# Side-chain replacements in a minibinder against an ester cyclase

The target was an ester cyclase from a Chloroflexota bacterium.

Target sequence: MSAEENAALVRRYFAECVARLGGPDRDRALALADELLTDDFVMFYNNDTDEEAGHGRTHHKAFLVTHARNFPDDHWTVEALVAEGDTVACRWRIQSKHARTGSSIDVRAADFFRVRDGRLAELRRFLDFKGLDQQKVRPRT

Starting binder sequence: MRKIRVRVVKDYFSDFILIEVVDEETGKEVVVIADKDVDIEDLENLDIEDLEQVDDDPNIFVIR

All structures and binding outcomes were computational estimates, and none was measured.

## 1. E20N

Swapping in E20N left predicted binding about equal to that of the starting design, which remained the incumbent. Glu20, on the binder's second strand, had formed a hydrogen bond with target His59. Asn20 preserved that bond, rested against the same histidine and also bonded to the backbone of target His55. A neutral amide apparently served as well as a carboxylate, suggesting that hydrogen bonding mattered more here than charge.

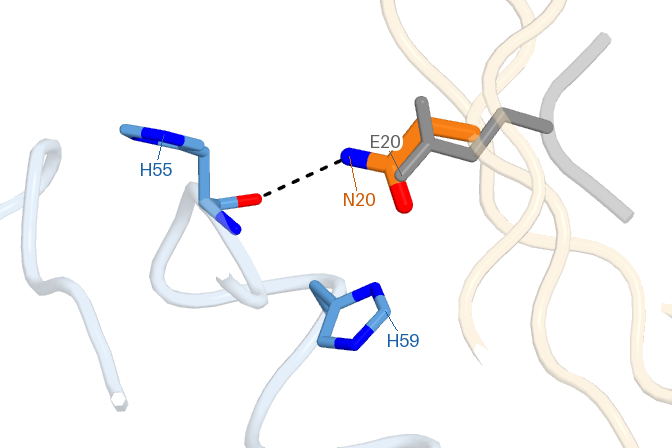
E20N, with the old side chain in gray, the new one in orange, and target His55 and His59 in blue. Dashes in these pictures mark polar contacts in a single prediction; the text follows the consensus of the predictions, so the two can differ.

## 2. R7V

The main finding for R7V was that it strengthened the predicted interaction, and this mutant became the incumbent. On the binder's first strand, Arg7 had hydrogen-bonded to the backbone of target Ala53, whereas Val7 lay against target His59. The binder also shifted: its Val9 moved from target His59 to Phe63, and its Lys10 gained a backbone hydrogen bond to target Tyr45, while its Asp11 lost a bond to target Thr66. A compact nonpolar side chain may have allowed a better overall seating.

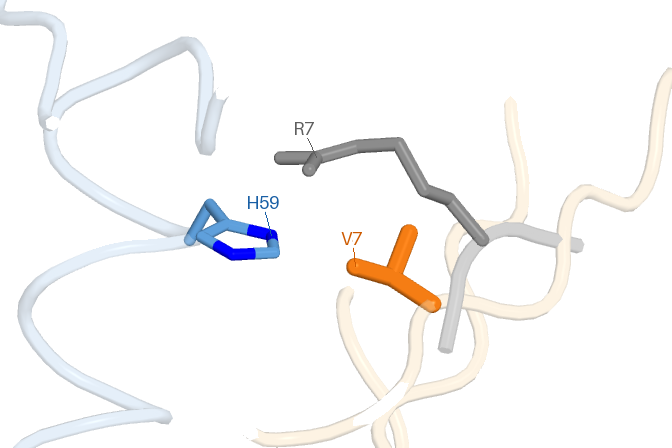
R7V beside target His59, with the old binder superimposed on the new pose.

## 3. F13Y

Modelled in complex with the target, the F13Y mutant seemed no different as a binder and was not retained. In the incumbent, the loop residue Phe13 touched target His98 and Thr101. Tyr13 contacted target Phe71, His98 and Lys136, and its backbone bonded to target Asn70. The added hydroxyl appeared to change the ring's neighbors without a net benefit.

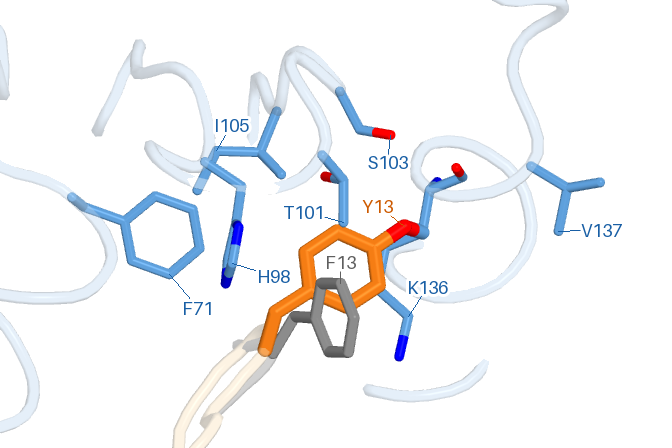
F13Y among target residues including Phe71, His98, Thr101 and Lys136.

## 4. K10W

With K10W in place, the target was predicted to be engaged less well than by the incumbent, so lysine was kept. Binder Lys10 had formed a salt bridge with target Asp48, lain along target Tyr45 and bonded to the backbone of target Glu52. The mutant could not be placed reliably, leaving its contacts unknown. Loss of the charge pair, which a neutral indole cannot supply, was a plausible cause.

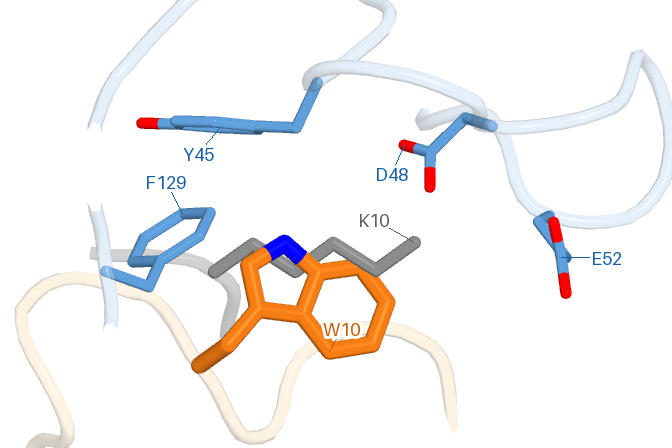
K10W with target Tyr45, Asp48, Glu52 and Phe129.

## 5. F16H

Here F16H sharply lowered predicted binding and was discarded. Phe16, on the binder's second strand, had covered Thr66, Arg69 and Asn70 of a target helix. No dependable arrangement emerged for the mutant. Although these target residues are polar, their side chains also present carbon surfaces, which a phenyl ring probably covered better than the smaller, more polar imidazole could.

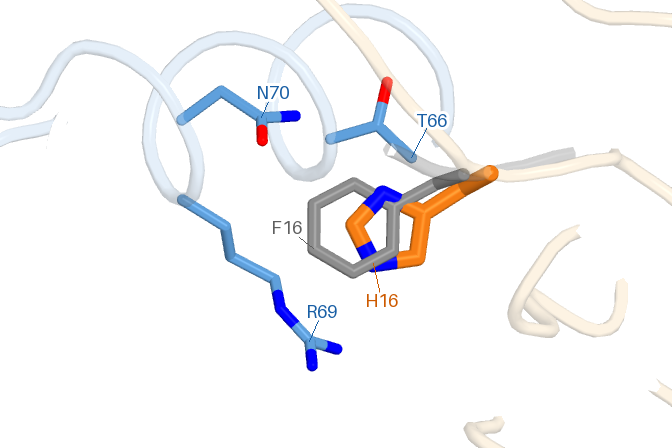
F16H next to target Thr66, Arg69 and Asn70.

## 6. I33Y

The binder with I33Y fell far short of the incumbent in predicted binding and was set aside. Ile33, on its third strand, had fitted against target Ala62, Val65 and Thr66. The mutant's position on the target was uncertain. One inference was that strand and helix approached too closely here to admit a long, rigid aromatic side chain.

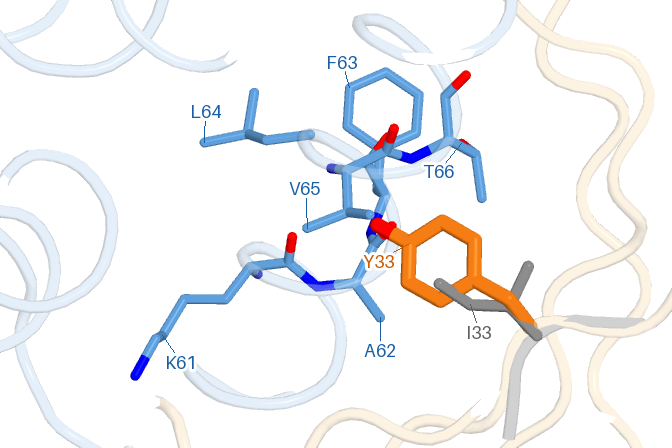
I33Y overlaid on the earlier design's pose, with target residues Lys61 through Thr66.

## 7. L18H

Introducing L18H made the design a much weaker binder in the prediction, and leucine stayed. From the binder's second strand, Leu18 had contacted target His59, Ala62 and Phe63. Modelling did not settle on a trustworthy complex for the mutant. Burying histidine's polar nitrogens against this largely nonpolar patch may have cost hydration without supplying new partners.

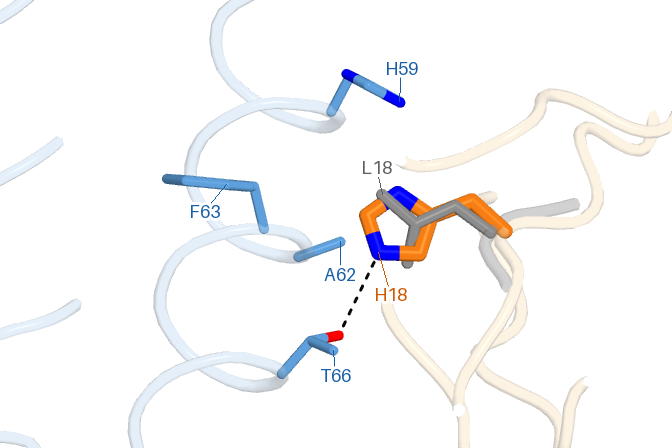
L18H with target His59, Ala62, Phe63 and Thr66.

## 8. E20S

The notable effect of E20S was a weaker computed interaction, and the replacement was dropped. Binder Glu20 had hydrogen-bonded to target His59, but the serine mutant gave no reliable binding geometry. Since asparagine had been tolerated, loss of charge alone was an unlikely explanation. Serine may simply have been too short to reach the histidine.

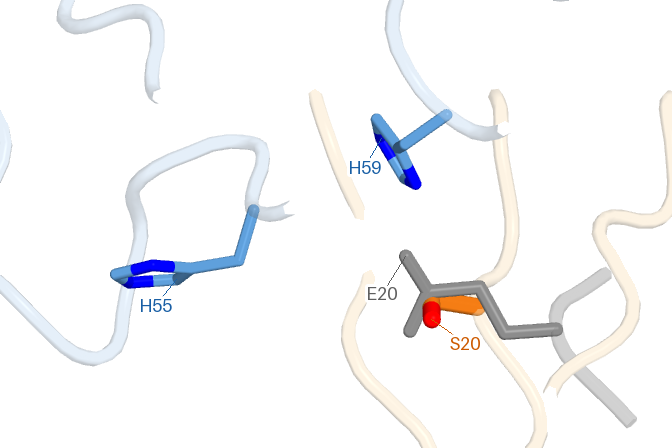
E20S near target His55 and His59.

## 9. E29Q

The E29Q mutant, modelled with the target, appeared to be a stronger binder and became the incumbent, now R7V+E29Q. Glu29, on the binder's third strand, had made no persistent contact, whereas Gln29 hydrogen-bonded to the backbone of target His55. An amide can donate a hydrogen bond to a backbone carbonyl and a carboxylate cannot, which may explain the gain. Elsewhere, binder Arg5 acquired a bond to the backbone of target Ala53, while binder Asp15 lost its backbone bond to target Asn70.

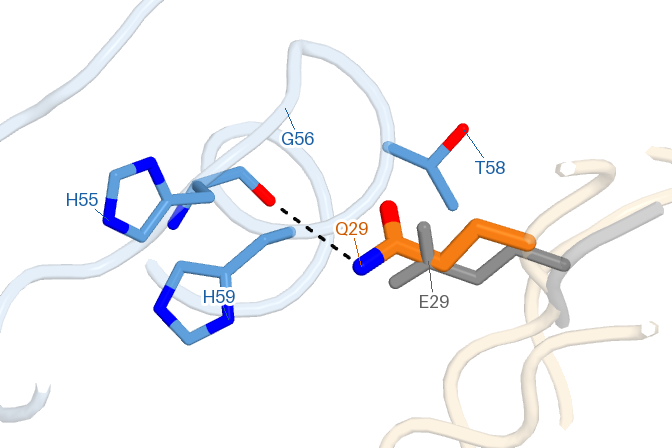
E29Q alongside target His55, Gly56, Thr58 and His59.

## 10. V7R

With V7R restoring the original arginine, the modelled binder engaged the target less well than the incumbent did, and valine was retained. Binder Arg7 exchanged valine's contact with target His59 for hydrogen bonds to the backbone of target Glu51 and Ala53. The binder shifted, its Arg5 lost its bonds to those same residues, and its Val9 left target Phe63. The restored arginine thus seemed to take over partners that were already satisfied, at the expense of nonpolar contact.

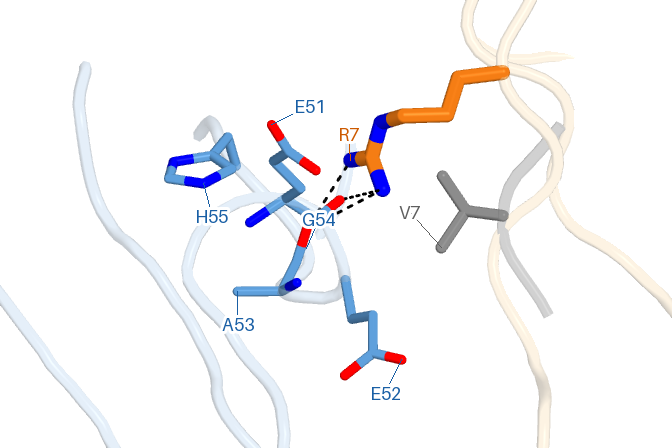
V7R with target residues Glu51 through His55, the old binder being superimposed on the new pose.

## 11. F13Y

Here F13Y, tested on R7V+E29Q, kept predicted binding about steady and was not adopted. In this incumbent, Phe13 made a backbone hydrogen bond to target His98 and touched target His98, Asp133, Val137 and Pro139. Tyr13 preserved the histidine interactions but otherwise contacted target Arg100 and Gln135, with a hydrogen bond to the arginine. The new polar contact perhaps only offset the nonpolar ones given up.

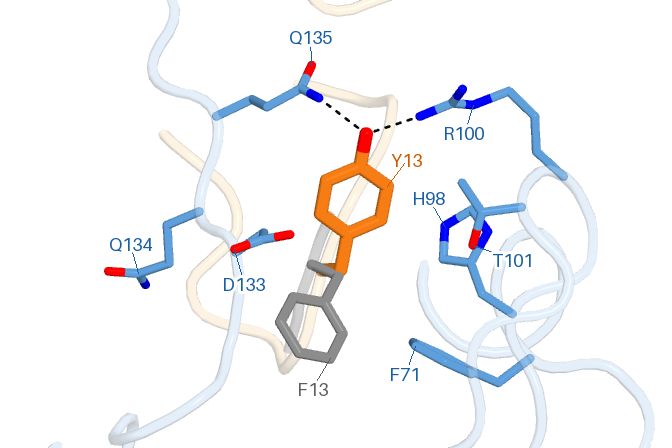
F13Y among target residues including His98, Arg100, Asp133 and Gln135.

## 12. E20Y

The binder carrying E20Y was predicted to underperform the incumbent by a wide margin, so glutamate remained. The replacement removed the carboxylate that had bonded to target His59, and the resulting complex was too uncertain to interpret. Together with the asparagine and serine mutants, this suggested that binder position 20 suited a medium-sized polar group, with tyrosine probably too bulky.

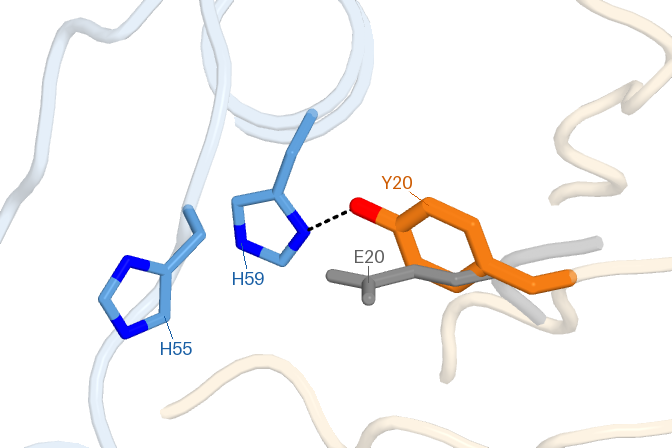
E20Y beside target His55 and His59.

## 13. F13L

Swapping in F13L gave a stronger predicted binder, and the incumbent became R7V+F13L+E29Q. Binder Leu13 retained both the backbone hydrogen bond and the packing with target His98, but gave up phenylalanine's contacts with target Asp133, Val137 and Pro139. Binder Lys10 regained a bond to the backbone of target Glu52. The smaller hydrophobic side chain may have let the loop settle better, although its own contacts did not explain the gain.

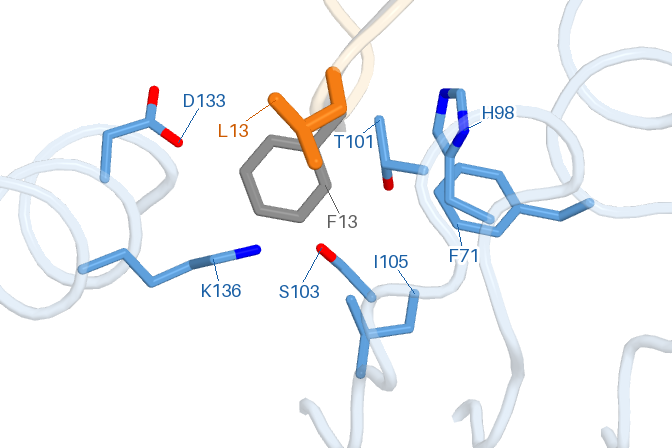
F13L with target residues including Phe71, His98, Thr101 and Asp133.

## 14. Y12L

The key result for Y12L was a greatly weakened predicted interaction, and the mutant was rejected. Tyr12, in the binder's loop, had nestled among target Phe71, Ile105, Phe129 and Leu132. With leucine there, no convincing placement of the binder was obtained. Hydrophobicity alone was apparently insufficient, and this cluster probably called for the reach and broad face of an aromatic ring.

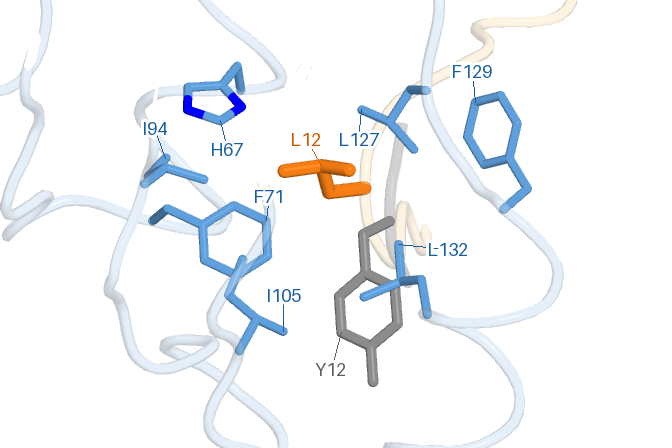
Y12L amid target residues including Phe71, Ile105, Phe129 and Leu132.

## 15. L13T

In the modelled complex, the L13T mutant seemed a far weaker binder, and leucine was kept. Whereas binder Leu13 had packed and hydrogen-bonded with target His98, Thr13 only grazed target Asn70, His98 and Lys136. Binder Ser14 lost its bond to target Asn70 and binder Asp15 its packing against target Arg100, although binder Tyr12 gained contacts. Threonine, being shorter, more polar and branched close to the backbone, may have both withdrawn from the histidine and distorted the loop.

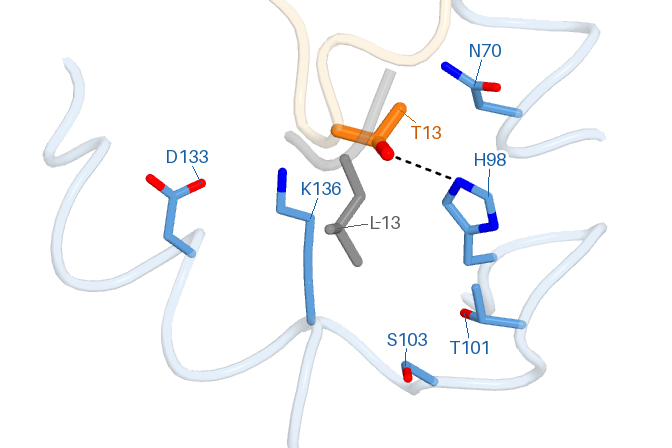
L13T with target residues including Asn70, His98 and Lys136.

## 16. V54D

With V54D in place, predicted engagement of the target was better than the incumbent's, and the replacement was carried forward. Val54, in a separate binder loop, had touched target Val65, whereas Asp54 formed a salt bridge with target Arg26. Binder Asp56 also paired with that arginine, while binder Asp55 released it. Further away, binder Asp15 took over from Ser14 in bonding to target Asn70. Better charge pairing around the arginine plausibly outweighed the lost nonpolar contact.

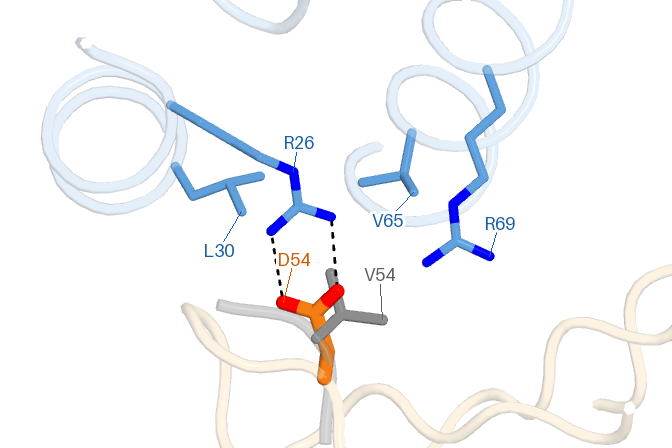
V54D with target Arg26, Leu30, Val65 and Arg69.

## 17. S14T

Here S14T lowered computed binding severely and was not kept. Binder Ser14 had only brushed target Asn70, whereas Thr14 lay against target His67. Binder Leu13 picked up target Phe71 and Ile105 but lost its backbone bond to target His98, and binder Lys10 lost its salt bridge with target Asp48. The added methyl group appeared to rearrange the loop, so that a position with little contact of its own could still govern the contacts of its neighbors.

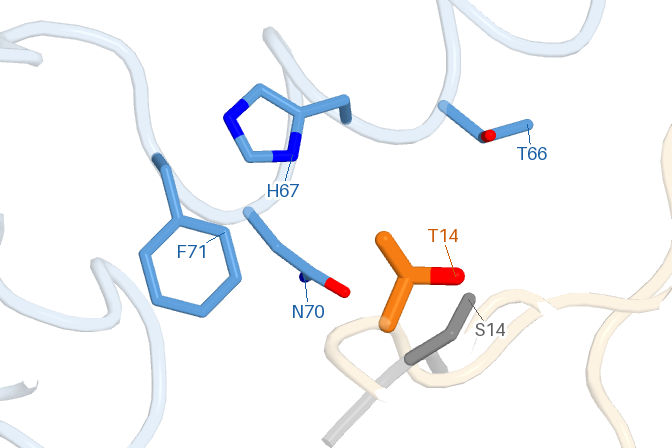
S14T near target Thr66, His67, Asn70 and Phe71.

## Final design

The best design was R7V+F13L+E29Q+V54D. It was predicted to bind far better than the starting design, and its interface was modelled with confidence.

Final binder sequence: MRKIRVVVVKDYLSDFILIEVVDEETGKQVVVIADKDVDIEDLENLDIEDLEQDDDDPNIFVIR

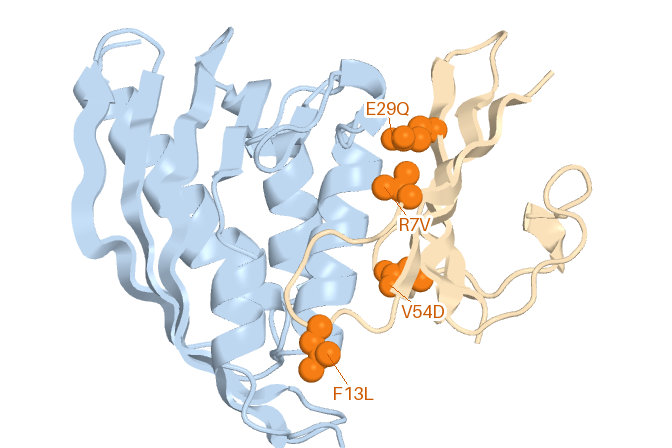
The whole final complex, with the target in pale blue, the binder in pale orange and the side chains of R7V+F13L+E29Q+V54D as orange spheres.

## What the predictions favored

Against the target helix running from Thr58 to Asn70, the predictions favored a closely fitted nonpolar face on the binder's strands: Val7, Phe16, Leu18 and Ile33, alongside the untested Val31. At its edge they favored medium-sized hydrogen-bonding groups, with glutamate or asparagine at binder position 20 for target His59 and glutamine at position 29 for the backbone of target His55.

In the binder's loops, the preferred residues were a positive Lys10 opposite target Asp48, an aromatic Tyr12 in the hydrophobic cluster around target Phe71, an aliphatic Leu13 against target His98, a small Ser14, and a negative Asp54 opposite target Arg26.

The binder replacements most strongly disfavored by the predictions were histidine at 16 or 18, bulky tyrosine at 20 or 33, leucine in place of the ring at 12, and β-branched threonine at 13 or 14. Arginine at 7, tryptophan at 10 and serine at 20 were also best avoided, although their predicted cost was less severe.